# Side chain replacements in a minibinder for an AcrR family regulator

The target was an AcrR family transcriptional regulator from Actinomycetes.

Target sequence: MAEEDRRVRRTRRTLHEALIELVLERGYERLTVQDILDRADVGRSTFYAHFRDKEALLLASFDDIRDRLREDIDAAPDRPATLLFEHAYQHQRVYRALCGRQGGSLVIQHVHGLIGDALREQLAVDGVPAEVVAEFHTSGILGLLVWWIDHDFCHGPEWLAGVYRRLAPSTMAS

Starting minibinder, the first reference: SDREAAMIFDEALGEWMMELFDKGFTVEQLDRIEEKGGFQAIYELIKELKAQGKSKEEIMEAILKLLQ

This is the structural model for those sequences.
């Protein structure tokens, strides 16, 4: 029924917001499910009806952001670094929680995969396997992202995209 | 220590909650079980049976018996 679907979405959103708040306050590593339940005012059985554990909630909290980022990259696949930085700037609170130092490594690994896949299709360097080229650039892009989050998104996304272009081979249109 | 114990509890319970839902338990039923301390009892049962070397199937059977 439409009522049940709305209730499910409301519950998942509430758990998402509780997770984001707690990560920003205390960091992800030492959070318990009970911490999340208390913040969200949600019952334990209800939590487990939606998520096996806090990692499942963490990944689900990233899914919406990932889907939007993927759509943007699909529409303009020649600029994945710029699109990532613009996207992160528009969603600073979520990126600080999930991709910052307090969020652990799980979400950043998924962002790594997304960017690497896009770059593998965009970059070809004779004599170098595409996955190696993509790995080099993706690691650099994510290093810049994490540094930027840690420095309060200073200078804005156009500046950071410019930094990447200056550090990377000129063959990218990012 | 209390935080560490809570994380161990969360890990143990999460492993089995999905299987309980697969067995047809509802949120309402499990809420009533929780109000009576049933999740702590499930956790203690899992710990005991794992220490005895029981299989996953044997542990699930014991949990279902406890929840009757």
């Amino acid at each position: 029924m439409a009522e049940e679907d709305r209730r499910v979405r409301r519950t998942r959103r509430t758990l998402h917001e509780a997770l984001i708040e707690l990560v920003l306050e205390r960091g992800y590593e030492r959070l318990t499910v009970q911490d999340i339940l208390d913040r969200a005012d949600v019952g334990r059985s209800t939590f487990y009806a939606h998520f096996r554990d806090k990692e499942a909630l963490l990944l689900a909290s990233f899914d919406d952001i990932r889907d939007r980022l993927r759509e943007d990259i699909d529409a303009a696949p020649d600029r994945p670094a710029t699109l990532l930085f613009e996207h992160a700037y528009q969603h600073q609170r979520v990126y600080r929680a999930l991709c910052g130092r307090q969020g652990g490594s799980l979400v950043i690994q998924h962002v790594h995969g997304l960017i690497g896949d896009a770059l593998r299709e965009q970059l070809a360097v004779d004599g170098v396997p595409a996955e190696v080229v993509a790995e080099f650039h993706t690691s650099g892009i994510l290093g810049l992202l994490v540094w930027w989050i840690d420095h309060d998104f200073c200078h804005g996304p156009e500046w950071l995209a410019g930094v990447y272009r200056r550090l990377a081979p000129s063959t990218m249109a990012s | 220590s209390d935080r560490e114990a809570a994380m161990i509890f969360d890990e143990a319970l999460g492993e089995w909650m999905m299987e309980l839902f697969d067995k047809g338990f509802t949120v309402e039923q499990l809420d009533r079980i929780e109000e009576k301390g049933g999740f702590q009892a499930i956790y203690e049962l899992i710990k005991e049976l794992k220490a005895q070397g029981k299989s996953k199937e044997e542990i699930m059977e014991a949990i279902l018996k406890l929840l009757q």

All structures and all effects of sequence changes described here were computed predictions, not measurements.

Mutant 1. Following the replacement of arginine 3 with glutamate and aspartate 10 with threonine, the binder was predicted to bind far less tightly. In its first helix, Arg3 had formed a salt bridge with target Asp35 and Asp10 another with target Arg44, and they had hydrogen-bonded to the target backbone at Arg30 and Val33, respectively. The mutant could not be placed reliably. Reversing one charge and removing the other may both have hurt.

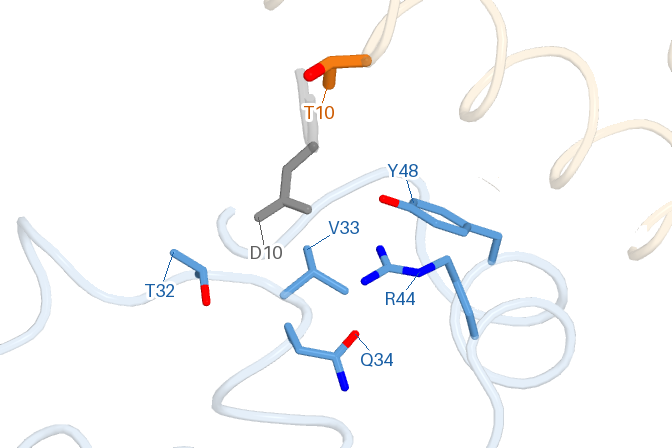
Aspartate 10 to threonine, overlaid on the reference pose near target Val33 and Arg44, with the old side chain gray, the new one orange and target residues blue. The close-ups each come from a single predicted structure, whose polar contacts are dashed; the description keeps to bonds found in a majority of the models.

Mutant 2. Carrying alanine 6 to asparagine, the design was probably a weaker binder than the reference. Both side chains rested against target Thr32, so the contacts gave no clear explanation. A small, helix-favoring alanine may simply have suited this spot better.

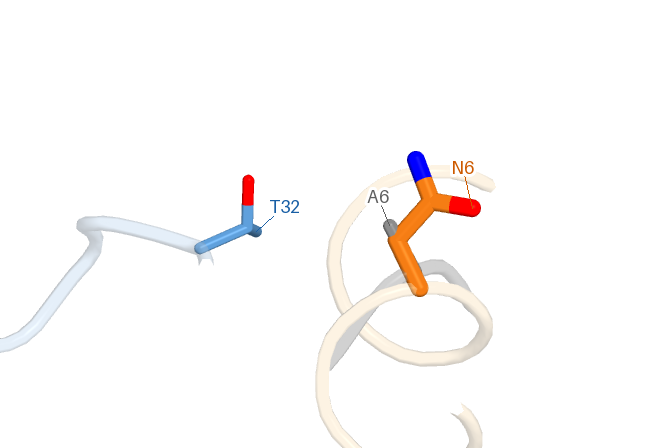
Alanine 6 to asparagine beside target Thr32.

Mutant 3. The variant with leucine 13 to methionine, phenylalanine 25 to tyrosine and tyrosine 43 to phenylalanine seemed in the model to bind more strongly, and became the reference. Met13 lay against target Tyr48 as leucine had, while binder positions 25 and 43 made no lasting target contact before or after. Around target Arg44, the binder's Phe9 and Met17 gained contact, while its Phe39 contact and Asp10 salt bridge were lost. Flexible methionine may have allowed this repacking, but no replacement was tested alone.

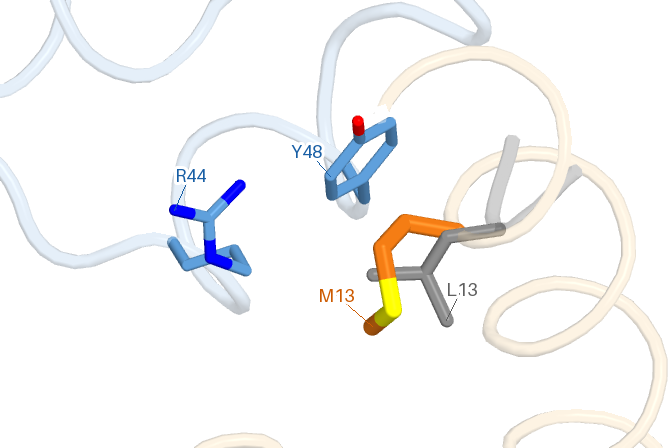
Leucine 13 to methionine with target Arg44 and Tyr48.

Mutant 4. After changing glycine 14 to methionine, valine 27 to leucine and leucine 30 to arginine, binding was expected to be much weaker. The binder's Gly14 had grazed target Tyr48 and Arg52, while Val27 and Leu30 in its second helix had sat against target Ser45. No dependable pose emerged. All three new side chains were longer, so crowding was a plausible cause.

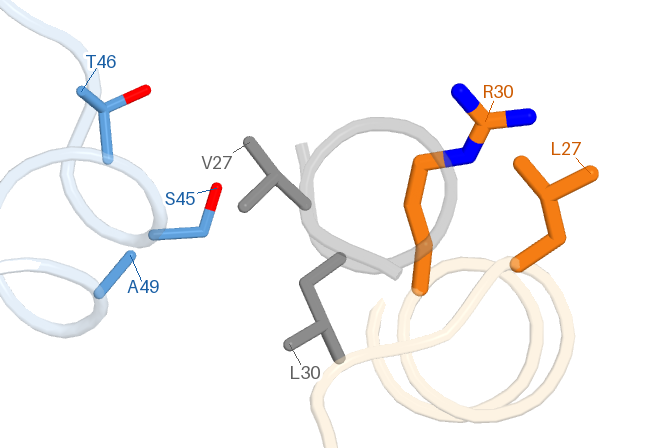
Valine 27 to leucine and leucine 30 to arginine, overlaid on the reference pose near target Ser45, Thr46 and Ala49.

Mutant 5. With methionine 7 to phenylalanine and methionine 18 to lysine, the design was predicted to be a stronger binder, and took over as the reference. Met7 had only brushed the target, whereas Phe7 settled against target Arg30 and Thr32. Lys18 largely gave up methionine's contact with target Arg52. A flat ring covering the target's loop could explain the gain, though the two replacements were never separated.

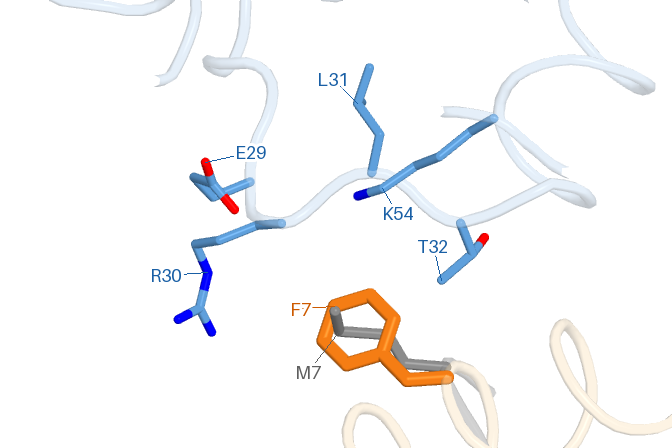
Methionine 7 to phenylalanine beside target Arg30 and Thr32.

Mutant 6. Changing phenylalanine 9 to glutamine and methionine 17 to phenylalanine gave a variant that appeared in the model to bind much less strongly. The binder took a different pose, in which Gln9 lacked the old ring's contact with target Arg44. Position 17, which had reached target Arg44, Ser45 and Tyr48, kept only Arg44. Either replacement could have been responsible.

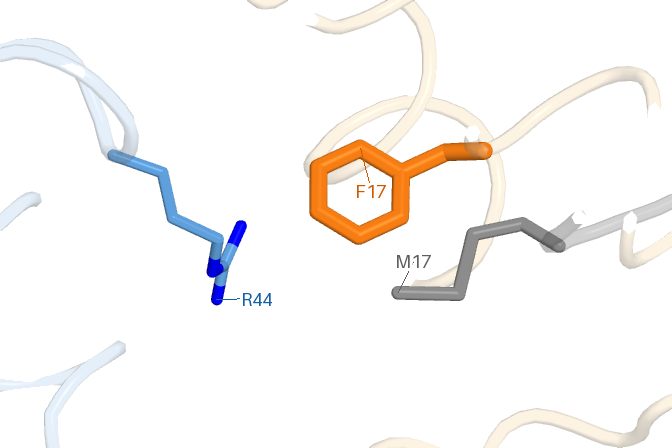
Methionine 17 to phenylalanine near target Arg44, with the old binder overlaid on the new pose.

Mutant 7. Following phenylalanine 9 to glutamine alone, the binder was predicted to hold the target far less tightly, and its position became uncertain. This replacement was therefore enough to account for the previous result. An aromatic ring can lie along an arginine side chain and interact with its charge, and glutamine presumably could not do the same for target Arg44.

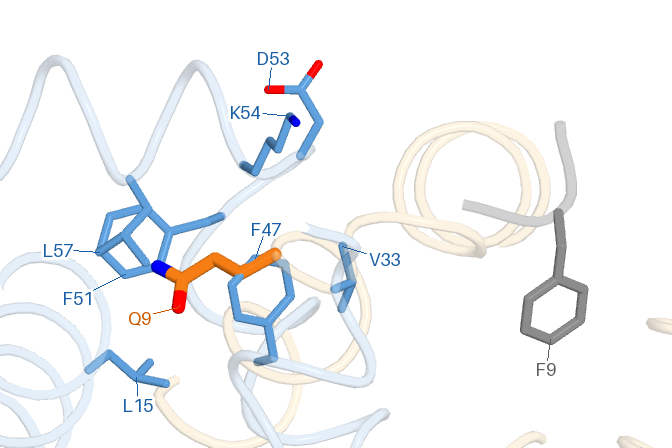
Phenylalanine 9 to glutamine, overlaid on the reference pose with target residues including Val33, Phe47 and Phe51.

Mutant 8. Carrying phenylalanine 9 to asparagine, the design was probably a much weaker binder. Again the model found no convincing placement. Two polar amides had now failed to stand in for the ring against target Arg44, suggesting a need for a broad, nonpolar surface there.

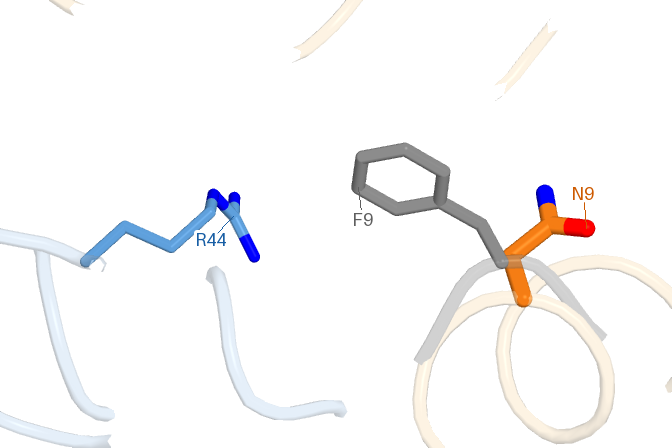
Phenylalanine 9 to asparagine near target Arg44.

Mutant 9. The variant with threonine 26 to asparagine and glutamine 52 to lysine was computed to bind far less strongly. Neither binder position, one in a loop and one in the third helix, touched the target consistently before or after. Yet the pose shifted. The binder gained contacts with target Thr32 and Asp35, but lost Glu15's salt bridge to target Arg52, Asp10's hydrogen bond with target Tyr48 and Met17's contact with target Arg44.

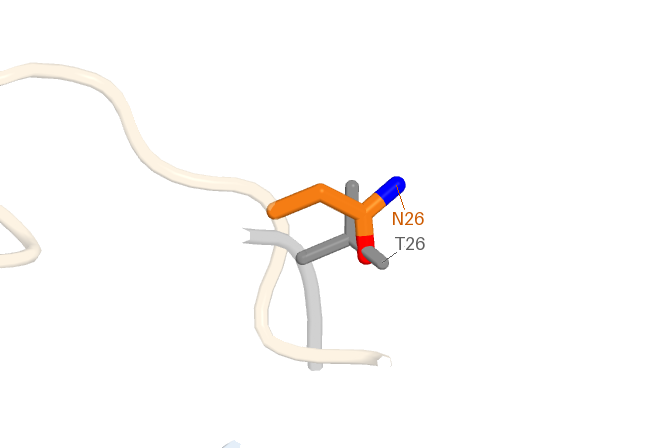
Threonine 26 to asparagine, with the old binder overlaid on the new pose and no target residue close enough to draw.

Mutant 10. After glutamate 34 to aspartate, the binder was expected to bind about as tightly as the reference, which was kept. Glu34, in the second helix, had leaned on target Arg44 and formed a salt bridge with it, while the shorter aspartate hardly reached it. That bridge apparently contributed little.

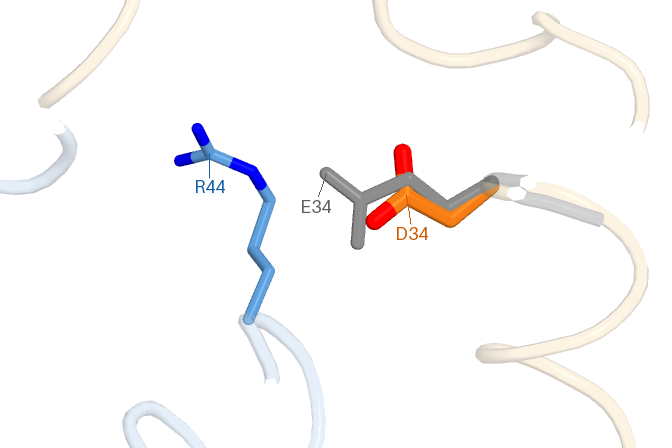
Glutamate 34 to aspartate beside target Arg44.

Mutant 11. With threonine 26 to asparagine alone, the design was predicted to be a far weaker binder. The position still lay clear of the target, but the pose moved again, breaking the same Asp10 and Glu15 bonds as in mutant 9. Threonine often caps the start of a helix, so Thr26 may have helped position the binder's second helix. Direct contacts did not explain the loss.

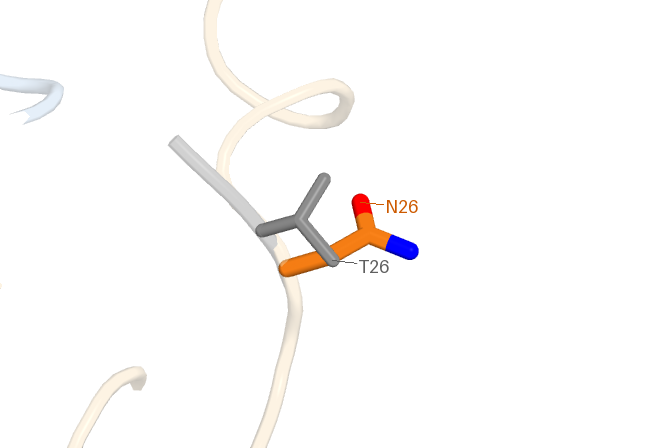
Threonine 26 to asparagine, with the old binder overlaid on the new pose and no target residue within drawing range.

Mutant 12. The methionine 13 to phenylalanine variant seemed in the model to bind much less strongly. The ring still touched target Arg44 and Tyr48, but the binder's Met17 lost Arg44, and both Val27's backbone hydrogen bond and Leu30's contact with target Ser45 disappeared. A site that had accepted leucine and methionine may have been too tight for a rigid ring.

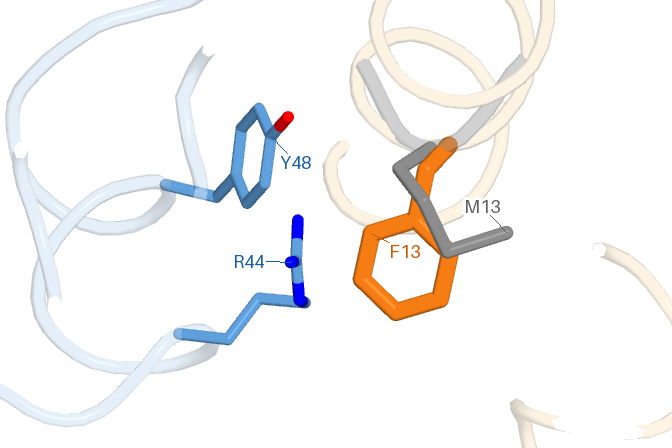
Methionine 13 to phenylalanine with target Arg44 and Tyr48.

Mutant 13. Following methionine 17 to phenylalanine together with threonine 26 to asparagine, predicted binding was far weaker. With no reliable pose, it was unclear whether Phe17 could keep methionine's contacts with target Arg44, Ser45 and Tyr48. The loop replacement had already been damaging alone, so this mutant said little about position 17.

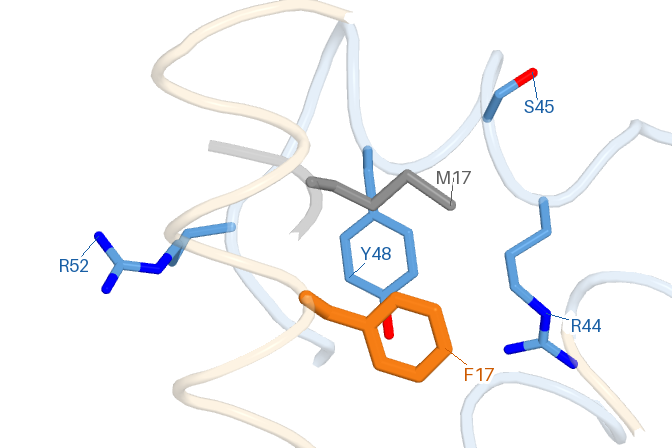
Methionine 17 to phenylalanine, overlaid on the reference pose near target Arg44, Ser45, Tyr48 and Arg52.

Mutant 14. Carrying arginine 3 to lysine, aspartate 10 to serine and glutamate 34 to aspartate, the design was probably a much weaker binder. The model could not settle on a placement. Since Asp34 had been tolerated alone, suspicion fell on the other two. Lysine kept the charge but lacked arginine's hydrogen-bonding geometry at target Arg30, and serine may have been too short to reach the backbone of target Val33.

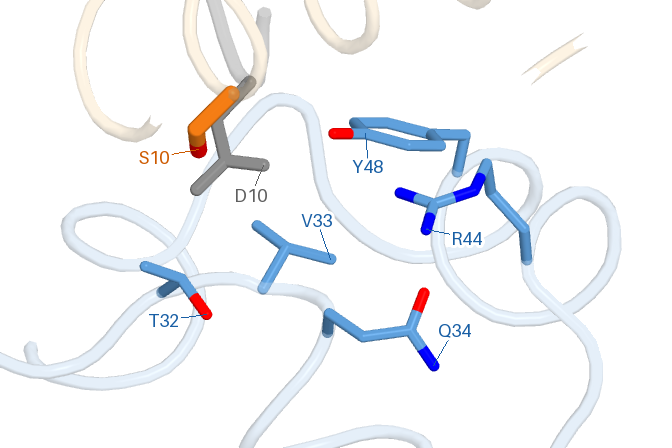
Aspartate 10 to serine, overlaid on the reference pose near target Thr32, Val33 and Tyr48.

Mutant 15. The phenylalanine 21 to isoleucine variant was computed to bind far less strongly. Phe21, late in the binder's first helix, had spanned target Ser45, Tyr48 and Ala49, whereas isoleucine reached only Ala49. Being hydrophobic was apparently not enough without the ring's reach.

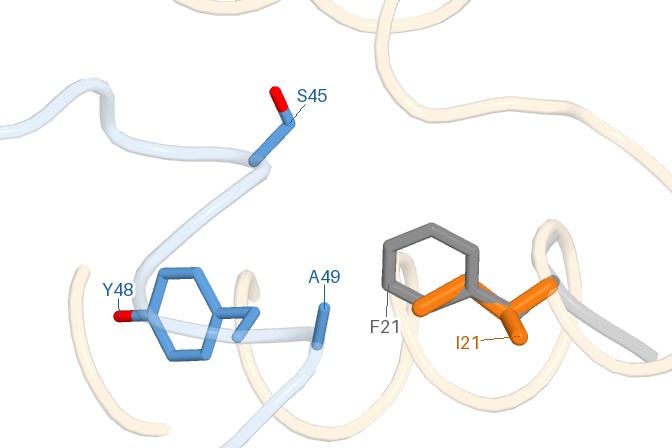
Phenylalanine 21 to isoleucine with target Ser45, Tyr48 and Ala49.

Mutant 16. After lysine 18 to glutamine and glutamate 34 to aspartate, the binder was predicted to bind about as tightly as the reference, which stayed in place. Gln18 lost lysine's faint contact with target Arg52, and Asp34 again gave up the salt bridge to target Arg44. The binder's Arg3 and Ala6 picked up target Asp35 and Thr32, respectively. Neither replaced side chain looked essential.

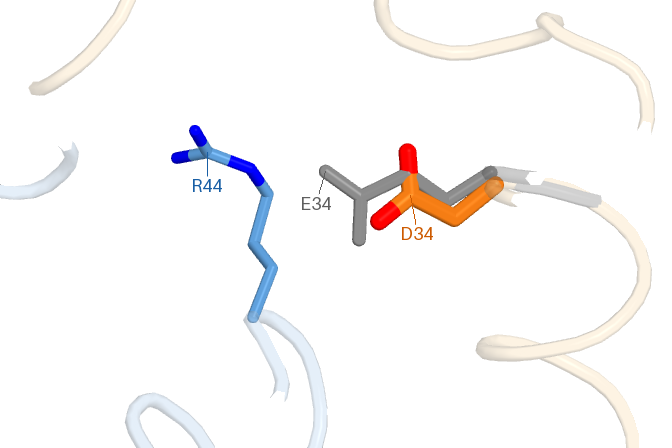
Glutamate 34 to aspartate next to target Arg44.

Mutant 17. With methionine 17 to phenylalanine alone, the design was expected to be a stronger binder, and became the reference. Phe17 touched the same target residues as methionine, Arg44, Ser45 and Tyr48, while the binder's Leu30 eased away from Ser45. The ring may have filled the same space more snugly. In mutants 6 and 13, it had been paired with replacements that were harmful on their own.

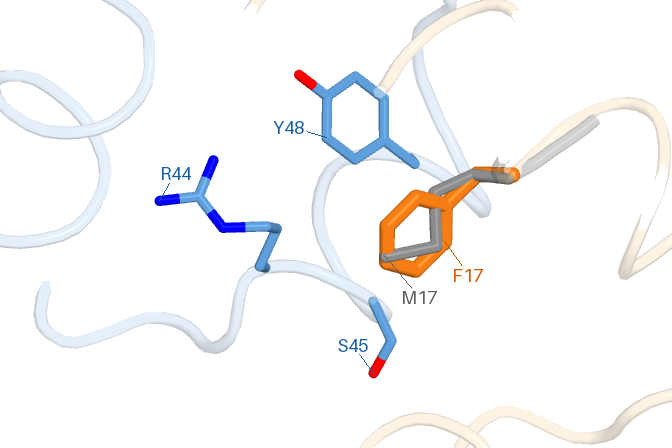
Methionine 17 to phenylalanine with target Arg44, Ser45 and Tyr48.

Mutant 18. The variant with glycine 14 to serine and leucine 30 to valine appeared in the model to bind much less strongly. Ser14 added contact with target Tyr48 and further hydrogen bonds to target Arg52, Val30 sat closer to target Ser45 than leucine had, and the binder's Asp10 regained its salt bridge to target Arg44. However, the second helix lost Val27's hydrogen bond to Ser45 and Glu34's hold on Arg44. Either replacement may have unsettled the fit despite the new contacts.

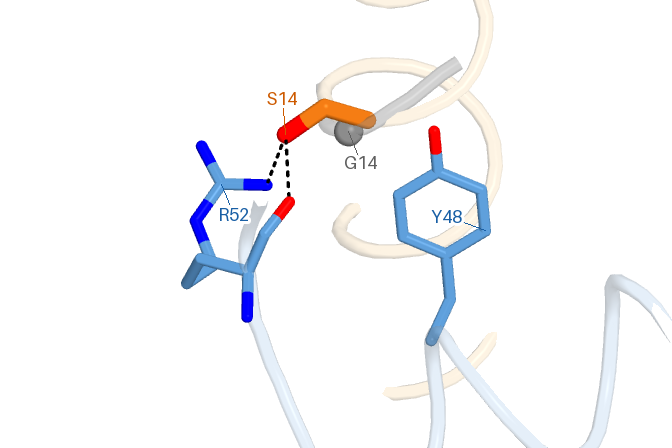
Glycine 14 to serine with target Tyr48 and Arg52.

The best design overall was mutant 17, predicted to bind far more strongly than the starting minibinder, with a confidently modelled interface. It carried phenylalanine at positions 7, 17 and 43, methionine at 13, lysine at 18 and tyrosine at 25.

Final sequence: SDREAAFIFDEAMGEWFKELFDKGYTVEQLDRIEEKGGFQAIFELIKELKAQGKSKEEIMEAILKLLQ

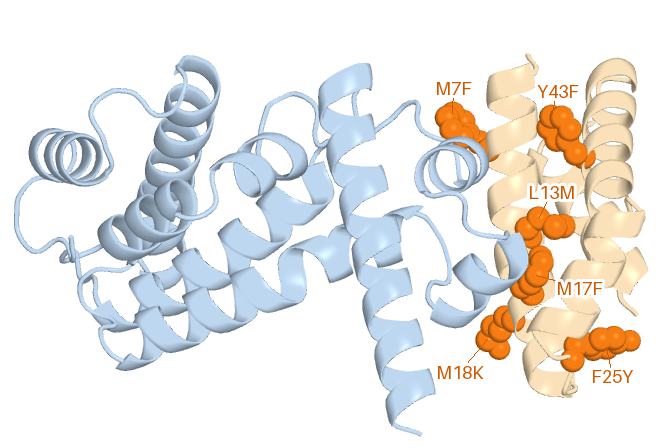
The final complex, with the target pale blue, the binder pale orange and side chains that differ from the start shown as orange spheres.

For this target, the predictions favored aromatic rings along the binder's first helix: Phe9 against target Arg44, Phe17 across Arg44, Ser45 and Tyr48, and Phe21 over Tyr48 and Ala49. Phe7 against target Arg30 and Thr32 also looked useful, though it was never tested alone. Among these rings, the binder did best with a flexible methionine at 13 and a small alanine at 6.

Polar contacts completed the modelled interface. The binder's Arg3 bonded to target Arg30 and Asp35, Asp10 to Val33 and Tyr48, and Gly14 and Glu15 to Arg52, while Val27 and Asp31 held Ser45. Positions 18 and 34 had some latitude.

The predictions argued against amides at binder positions 6 and 9, a ring at 13, isoleucine at 21 and asparagine in place of Thr26, even though that residue lay off the interface. Changes at 3 and 10, and at 14, 27 and 30, also fared badly, but only combinations were tried, so those positions called for caution without any one being shown to be essential.